# Designing an antibody against the TraF peptidase

How does an antibody grip a surface where charged and greasy side chains sit side by side? Charges need partners to replace the water they lose, while nonpolar groups need a close fit. That is the problem at this site on TraF, a conjugative transfer signal peptidase from Nitrosomonas, where acidic residues lie among methionines, prolines and aromatic rings.

Target sequence: MGFYKIVDEPVGKGAYVSFCPPQDEVFDMAMARHYISTGNCPGGYGMLLKRVFAQAGDTVSIGGAGIKVNGELLPNSVQLKTDIDGSELPQYRLGEKMLGDSEYLLMSDVNPNSFDARYFGLIVSLQIQHVVEPVFTWGY

Starting antibody variable domains: VH: EVQLVQSGAEVKKPGASVKVSCKASGYTFTDSWIHWVRQAPGQGLEWIGGIFPFNSKTIYRRKFQGRVTMTADTSTSTVYMELSSLRSEDTAVYYCARRQFYIVRYWGQGTLVTVSS VL: DVQVTQSPSSLSASVGDRVTITCRSSQSLLDYRGKNRLSWYLHKPGKAPQLLIYEASTRASGVPDRFSGSGSGTDFTLTISSLQPEDFATYYCMQPLDGELTFGQGTKVEIK

Modelled complex:
Amino acid sequence: MGFYKIVDEPVGKGAYVSFCPPQDEVFDMAMARHYISTGNCPGGYGMLLKRVFAQAGDTVSIGGAGIKVNGELLPNSVQLKTDIDGSELPQYRLGEKMLGDSEYLLMSDVNPNSFDARYFGLIVSLQIQHVVEPVFTWGY
Amino acid sequence: EVQLVQSGAEVKKPGASVKVSCKASGYTFTDSWIHWVRQAPGQGLEWIGGIFPFNSKTIYRRKFQGRVTMTADTSTSTVYMELSSLRSEDTAVYYCARRQFYIVRYWGQGTLVTVSS
Amino acid sequence: DVQVTQSPSSLSASVGDRVTITCRSSQSLLDYRGKNRLSWYLHKPGKAPQLLIYEASTRASGVPDRFSGSGSGTDFTLTISSLQPEDFATYYCMQPLDGELTFGQGTKVEIK
Repeated sequence: MGFYKIVDEPVGKGAYVSFCPPQDEVFDMAMARHYISTGNCPGGYGMLLKRVFAQAGDTVSIGGAGIKVNGELLPNSVQLKTDIDGSELPQYRLGEKMLGDSEYLLMSDVNPNSFDARYFGLIVSLQIQHVVEPVFTWGY
Repeated sequence: EVQLVQSGAEVKKPGASVKVSCKASGYTFTDSWIHWVRQAPGQGLEWIGGIFPFNSKTIYRRKFQGRVTMTADTSTSTVYMELSSLRSEDTAVYYCARRQFYIVRYWGQGTLVTVSS
Repeated sequence: DVQVTQSPSSLSASVGDRVTITCRSSQSLLDYRGKNRLSWYLHKPGKAPQLLIYEASTRASGVPDRFSGSGSGTDFTLTISSLQPEDFATYYCMQPLDGELTFGQGTKVEIK
């Protein structure tokens, strides 16, 4: 959580990005549950801010036990069955896959309760609006 | 338990309109799309459209664009489907159904609409 | 626009028979999340449609194990391993991609 500024940097692993969610019923649900804000993205969504954990050439799998990138399990990536209010979350699965040129795995840094790629899968470069850098954040 | 309860049968003349209601219970009304599907006598199931009650976003099958209007009332957890300029071929049983994560499991009991002169 | 076509349009069978119904889609039903988004329904006059199978092969809760689904991409099959008296009905495949619902034309399973 914090303030971020737009920077003129390429999208790459470790970068923070803002993206417009693709129009999909998973993001409709997320908006209705207030996981994402309303905004000016197509579908009426607000932008999401996430960090790039994998990109083209990386190997990714997504399952109930978590997300692996290049064989290593990401911390705090266990797929929850319900949110904090007891509402069902999508149980998305992706078998081991090498990411294509426009595909990104976008996650929160440390929050196990984040709405992220565990539930909505890969995001394509067309959806990415900006690369951003933190100005100051809280909860470091 | 998820339930969808529809309004009763209607008899209409050609050129009139009909408004069918679908009251939802047993889940958070705003989280899910509600779709409408009909079956005319001797015909298969035909999708009409859907509405997302959170923001009243709609999608209509092109065939019905301009003749169908769907609305939602979150205070009563009720969706409405209004079909205008009725013709005899609009005689059908009309169903509402809840969609969750691409799955349509829960259906209303159906509403018979008869269009005759 | 995605078209889904069932075969056959009708069939006659006896209790205990194995029944196979096919559904072919004009486009792949494998979505961007890697799921084959094809559902099967049973429909009897005067009743709402009943979900049998979703995601091509996952049996819905409470559906007997004589019903199974298979296939991927564009070609899908519903199999009833041993027909029971309550299984005489019309069966539909359905695809839910792009926020729509597209039903096949139906397969009527009649008693011989």

The structures here are predictions, and every verdict on binding is inferred from them rather than measured. Numbering runs sequentially along each chain. Antibody residues are marked heavy or light, and all others belong to the target. Each mutant is made from, and compared with, the best design so far.

1. What does heavy Phe52Asn + light Tyr32Arg do? The phenylalanine, in CDR-H2, rests against target Asp28 and Ala32, and the tyrosine, in CDR-L1, against Asp24. The mutant underperforms badly in silico, with no reliable bound pose. Losing either ring could be responsible.

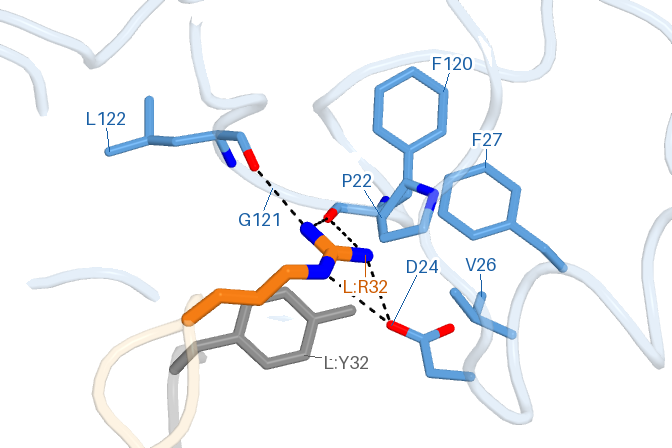
Light Tyr32Arg near target Pro22, Asp24 and Phe27, with the old side chain gray, the new one orange and target residues blue. The close-ups each come from a single predicted structure, whose polar contacts are dashed; only those that persist from model to model count as bonds in the text.

2. How about heavy Phe52Arg + heavy Lys57Gln? This replaces the ring over Asp28 and Ala32, plus a CDR-H2 lysine that only grazes Gln23. The pair underperforms by a wide margin. No convincing complex emerges, although arginine could in principle pair with Asp28.

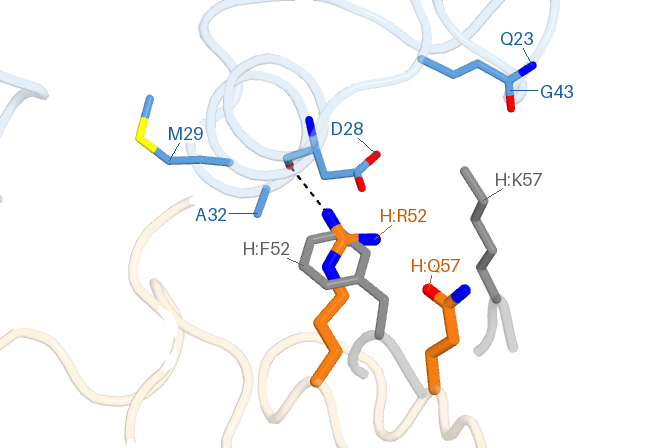
Heavy Phe52Arg + heavy Lys57Gln with target Gln23, Asp28 and Ala32.

3. What happens with heavy Phe52Ser alone? A small hydroxyl side chain replaces the same ring, and the mutant greatly underperforms in silico. Its pose is uncertain too, suggesting that the ring's broad contact with the target helix helps seat the antibody.

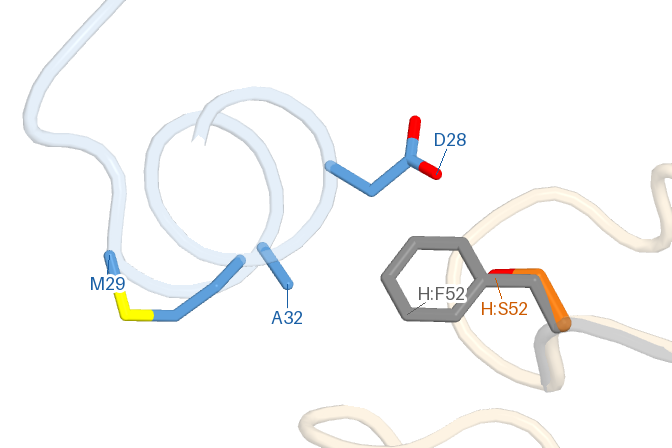
Heavy Phe52Ser laid onto the earlier design's pose, beside target Asp28, Met29 and Ala32.

4. How does heavy Tyr102Trp fare? This CDR-H3 tyrosine lies against Asp24 and Glu25, hydrogen bonding to the first and, through its backbone, to the second. The mutant outperforms the start in silico and becomes the best design so far. Tryptophan keeps a hydrogen bond to Asp24 and touches Glu25, Val26, Pro90 and Tyr92, so its larger ring probably helps by combining a polar bond with wider nonpolar cover. Nearby, light Arg37 gains a salt bridge to Glu25, while light Arg33 loses its backbone bond to Tyr92.

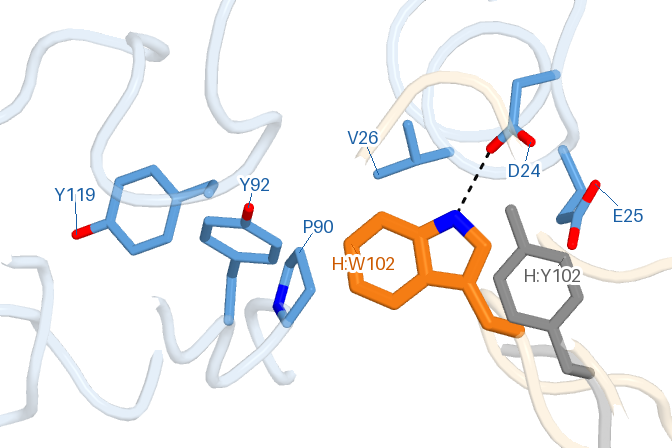
Heavy Tyr102Trp among target Asp24, Glu25, Val26, Pro90 and Tyr92.

5. What follows from heavy Gln100Ile + light Tyr32Asn? In the updated design, the CDR-H3 glutamine hydrogen bonds to Glu88, while the tyrosine contacts Pro22, Asp24 and Phe27 and bonds to the Phe120 backbone. This mutant underperforms severely. Isoleucine merely brushes Glu88, asparagine finds no lasting contact, and heavy Trp102 loses its Asp24 bond. Either edit may drive the loss.

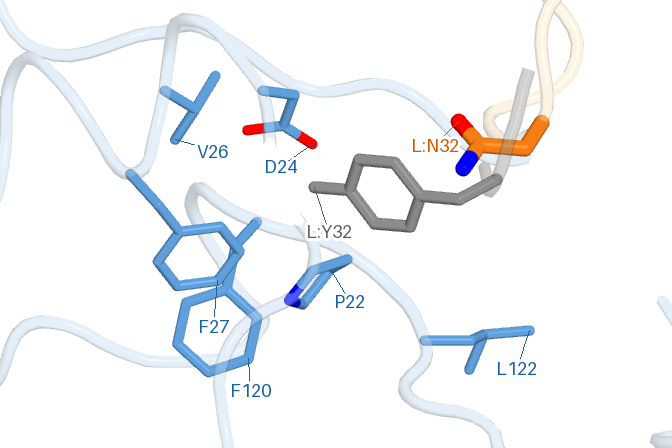
Light Tyr32Asn with target Pro22, Asp24, Phe27 and Phe120.

6. What about heavy Phe54Leu + heavy Phe101Tyr? The first ring, in CDR-H2, covers Met31 and Ala32; the second, in CDR-H3, meets Met29, Glu88, Leu89 and Pro90. In silico, the combination underperforms sharply. The pose shifts, leucine holds only Ala32, and tyrosine makes just a backbone hydrogen bond to Glu25. The added hydroxyl may suit that largely nonpolar patch poorly, but its effect is not isolated.

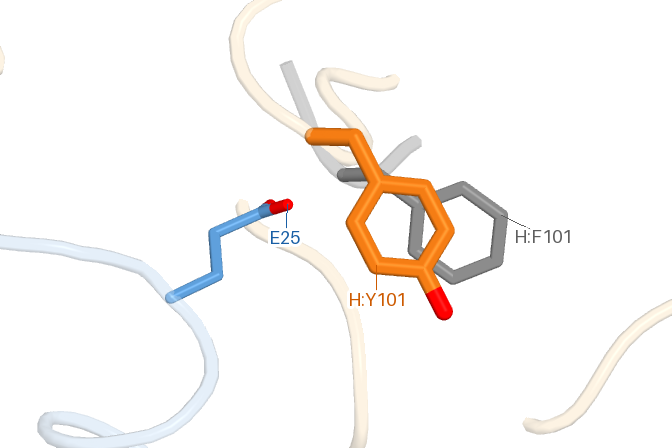
Heavy Phe101Tyr near target Glu25, with the old binder laid onto the new pose.

7. Where does heavy Trp102Met lead? A flexible chain replaces the ring that bonds to Asp24 and spans Glu25, Val26, Pro90 and Tyr92. The mutant underperforms by a long way. Methionine engages only Glu25, which suggests that greasiness cannot replace tryptophan's breadth and hydrogen bond donor.

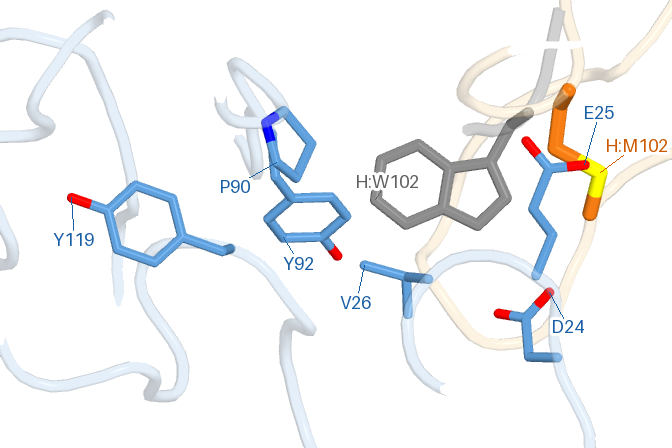
Heavy Trp102Met with target Asp24, Glu25, Val26 and Pro90.

8. What does heavy Phe54Tyr change? It adds a hydroxyl to the ring over Met31 and Ala32. The mutant roughly ties in silico and is not kept. Both contacts survive, so the shared ring seems to be what counts.

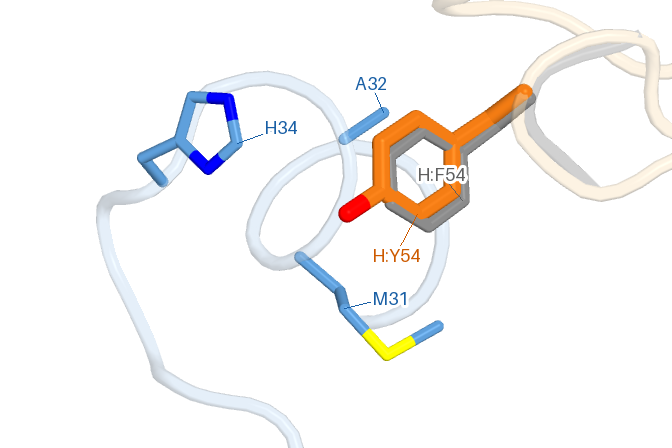
Heavy Phe54Tyr beside target Met31, Ala32 and His34.

9. How does heavy Asp31Ile + light Tyr32Arg turn out? The CDR-H1 aspartate touches Met29 and forms a salt bridge with Arg33; the tyrosine reaches Pro22, Asp24, Phe27 and the Phe120 backbone. The pair underperforms drastically and cannot be placed reliably on the target. Removing a charge pair and a well-connected ring together leaves their separate costs unknown.

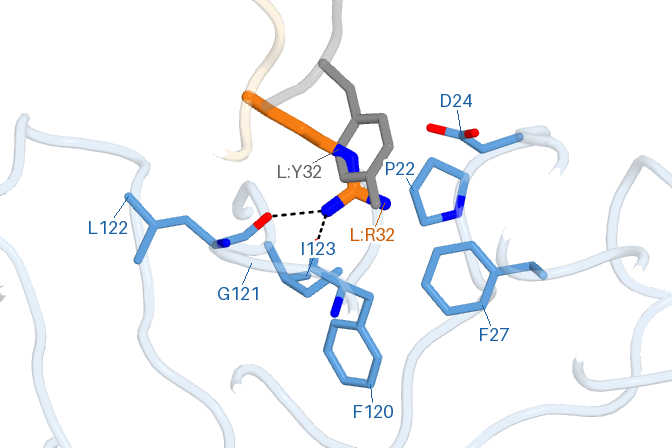
Light Tyr32Arg with target Pro22, Asp24, Phe27 and Phe120.

10. What comes of heavy Phe54His? The ring against Met31 and Ala32 becomes smaller and more polar. This mutant underperforms in silico. Histidine keeps Ala32 but loses Met31, plausibly because it offers the methionine less nonpolar surface.

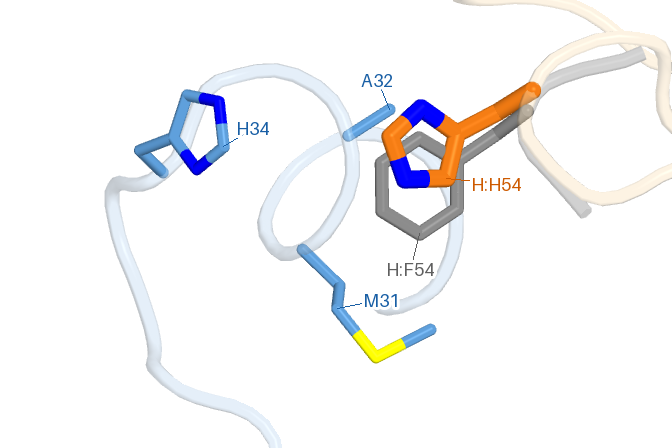
Heavy Phe54His beside target Met31, Ala32 and His34.

11. What if the edits are heavy Trp102Leu + light Tyr32Val? Branched side chains replace two rings that meet Asp24 and between them cover Pro22, Val26, Phe27 and Pro90. The result greatly underperforms the best design so far. The antibody shifts, with leucine making only a backbone bond to Glu25 and valine no stable contact. Both may be too small to fill the vacated space.

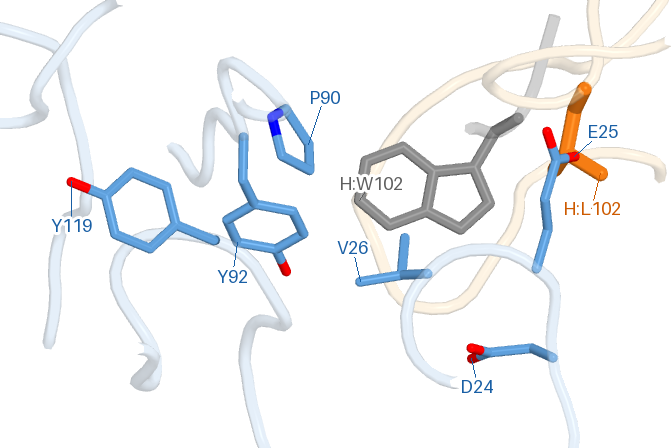
Heavy Trp102Leu with target Asp24, Glu25, Val26 and Pro90.

12. How does heavy Phe54Leu + light Lys35Asp compare? The phenylalanine covers Met31 and Ala32, while the CDR-L1 lysine leans on Tyr92 and hydrogen bonds to the Arg93 backbone. The mutant underperforms steeply in silico. The new residues retain Ala32 and Tyr92 but lose Met31 and the Arg93 bond, and either edit could matter.

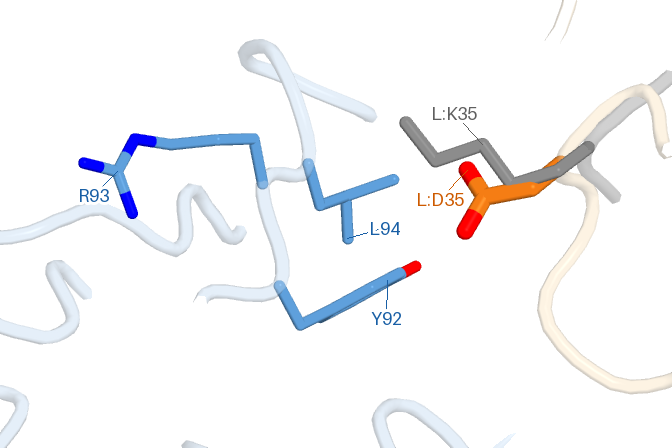
Light Lys35Asp near target Tyr92, Arg93 and Leu94.

13. What is the effect of heavy Asp31Phe + heavy Phe52Met? The aspartate pairs with Arg33, and the phenylalanine sits against Asp28 and Ala32. Together the edits underperform badly, yielding no trustworthy pose. Extra nonpolar bulk apparently does not make up for the original charge and ring placement.

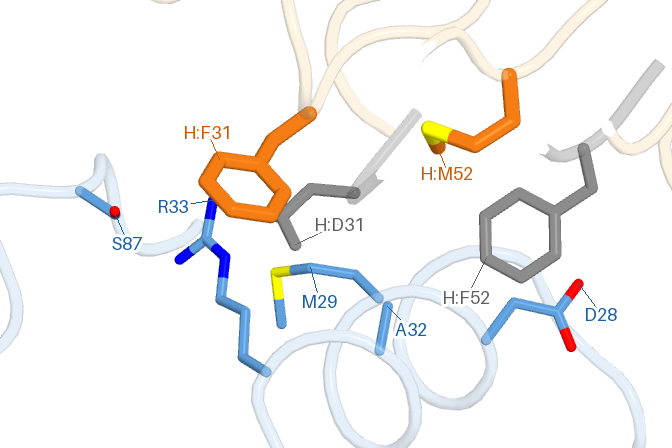
Heavy Asp31Phe + heavy Phe52Met with target Asp28, Met29, Ala32 and Arg33.

14. And heavy Thr30Leu? This CDR-H1 threonine only skims Ala32. The mutant performs about the same in silico, so threonine stays. Leucine hardly reaches Ala32 either, as expected of a position at the rim.

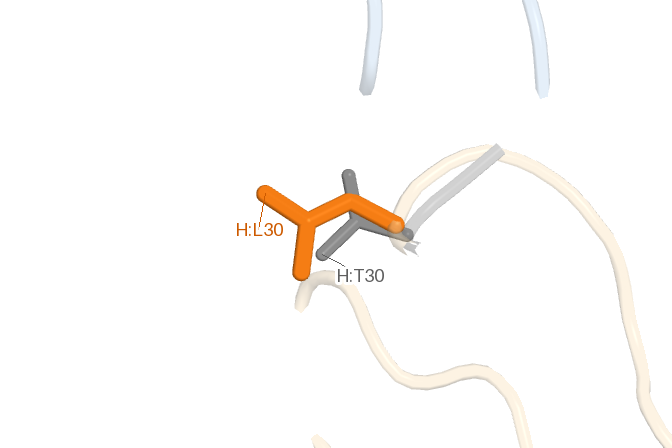
Heavy Thr30Leu, with no target residue close enough to be drawn.

15. What happens with heavy Trp102Lys + light Arg37Tyr? The tryptophan links Asp24 to the patch around Val26 and Pro90, and the CDR-L1 arginine forms salt bridges with Asp24 and Glu25. The mutant underperforms. Lysine pairs with Asp24 and makes a backbone bond to Glu25 but gives up the nonpolar contacts, while tyrosine finds no regular partner. New salt bridges, including one from heavy Lys57 to Asp28, may cushion the loss.

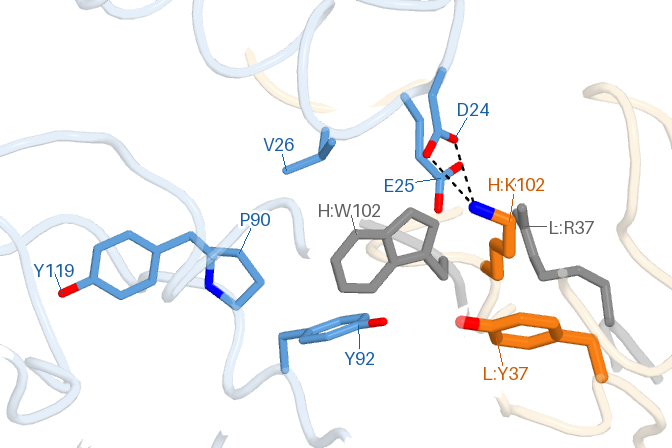
Heavy Trp102Lys + light Arg37Tyr with target Asp24, Glu25, Val26 and Pro90.

16. What does heavy Phe54Leu do by itself? The only edit is to the ring over Met31 and Ala32, and the mutant underperforms by a large margin in silico. Leucine touches just Ala32, so this edit could account for much of the loss in mutants 6 and 12. Histidine also loses Met31 yet costs less, hinting that a flat ring has value the contacts alone do not explain.

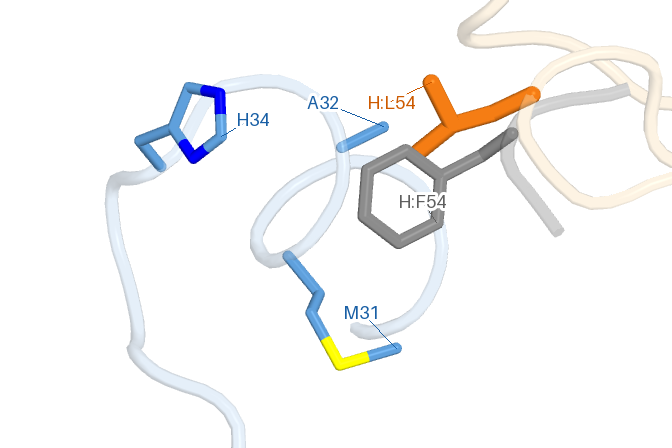
Heavy Phe54Leu beside target Met31, Ala32 and His34.

17. How does light Lys35Glu + light Arg37Lys fare? The lysine touches Tyr92 and bonds to the Arg93 backbone, and the arginine bridges Asp24 and Glu25. The mutant outperforms the best design so far in silico, and both edits are kept. Light Glu35 holds Tyr92 without the Arg93 bond, and light Lys37 preserves both salt bridges. Light Tyr32 gains packing against Phe120, and light Gly99 in CDR-L3 gains a backbone bond to Glu25, though heavy Trp102 loses its Glu25 contact. The slimmer lysine may let the loops settle closer, but neither edit can be credited alone.

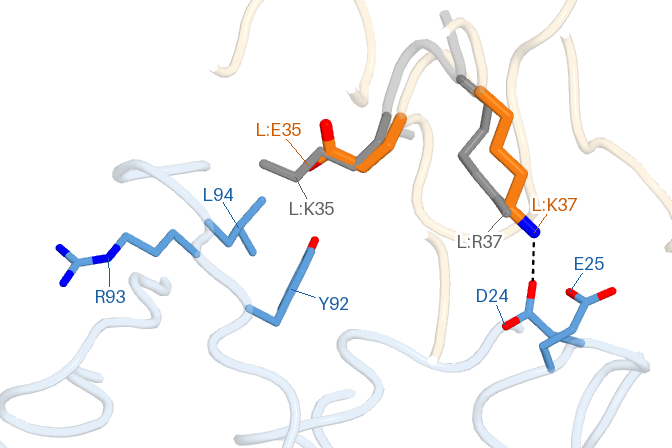
Light Lys35Glu + light Arg37Lys with target Asp24, Glu25, Tyr92 and Arg93.

The best design overall carries heavy Tyr102Trp + light Lys35Glu + light Arg37Lys. It far outperforms the start in silico, with a confidently predicted interface.

Final sequences: VH: EVQLVQSGAEVKKPGASVKVSCKASGYTFTDSWIHWVRQAPGQGLEWIGGIFPFNSKTIYRRKFQGRVTMTADTSTSTVYMELSSLRSEDTAVYYCARRQFWIVRYWGQGTLVTVSS VL: DVQVTQSPSSLSASVGDRVTITCRSSQSLLDYRGENKLSWYLHKPGKAPQLLIYEASTRASGVPDRFSGSGSGTDFTLTISSLQPEDFATYYCMQPLDGELTFGQGTKVEIK

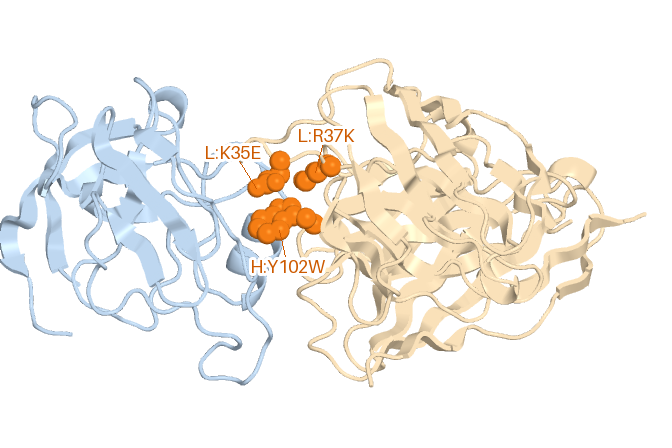
The whole final complex, with the target pale blue, the antibody pale orange and side chains that differ from the start as orange spheres.

So what does TraF want from a binder? The predictions favor aromatic rings over its nonpolar patches: tryptophan at heavy 102 to reach Val26 and Pro90 while bonding to Asp24, phenylalanine at heavy 52 against Asp28, and phenylalanine or tyrosine at heavy 54 over Met31 and Ala32. Light Tyr32 and heavy Phe101 also look worth keeping, though they are changed only alongside other edits.

Around those rings, the favored design matches charges. Light Lys37 meets Asp24 and Glu25, heavy Arg99 meets Glu25, and heavy Asp31 meets target Arg33. Heavy Trp33 and heavy Gln100 add hydrogen bonds to Asp28 and Glu88, respectively.

The main thing to avoid, in these predictions, is trading an interface ring for a small, branched or flexible side chain, even a hydrophobic one. Positive charge appears to serve this acidic site best beside the rings, since every mutant that puts it in a ring's place underperforms in silico.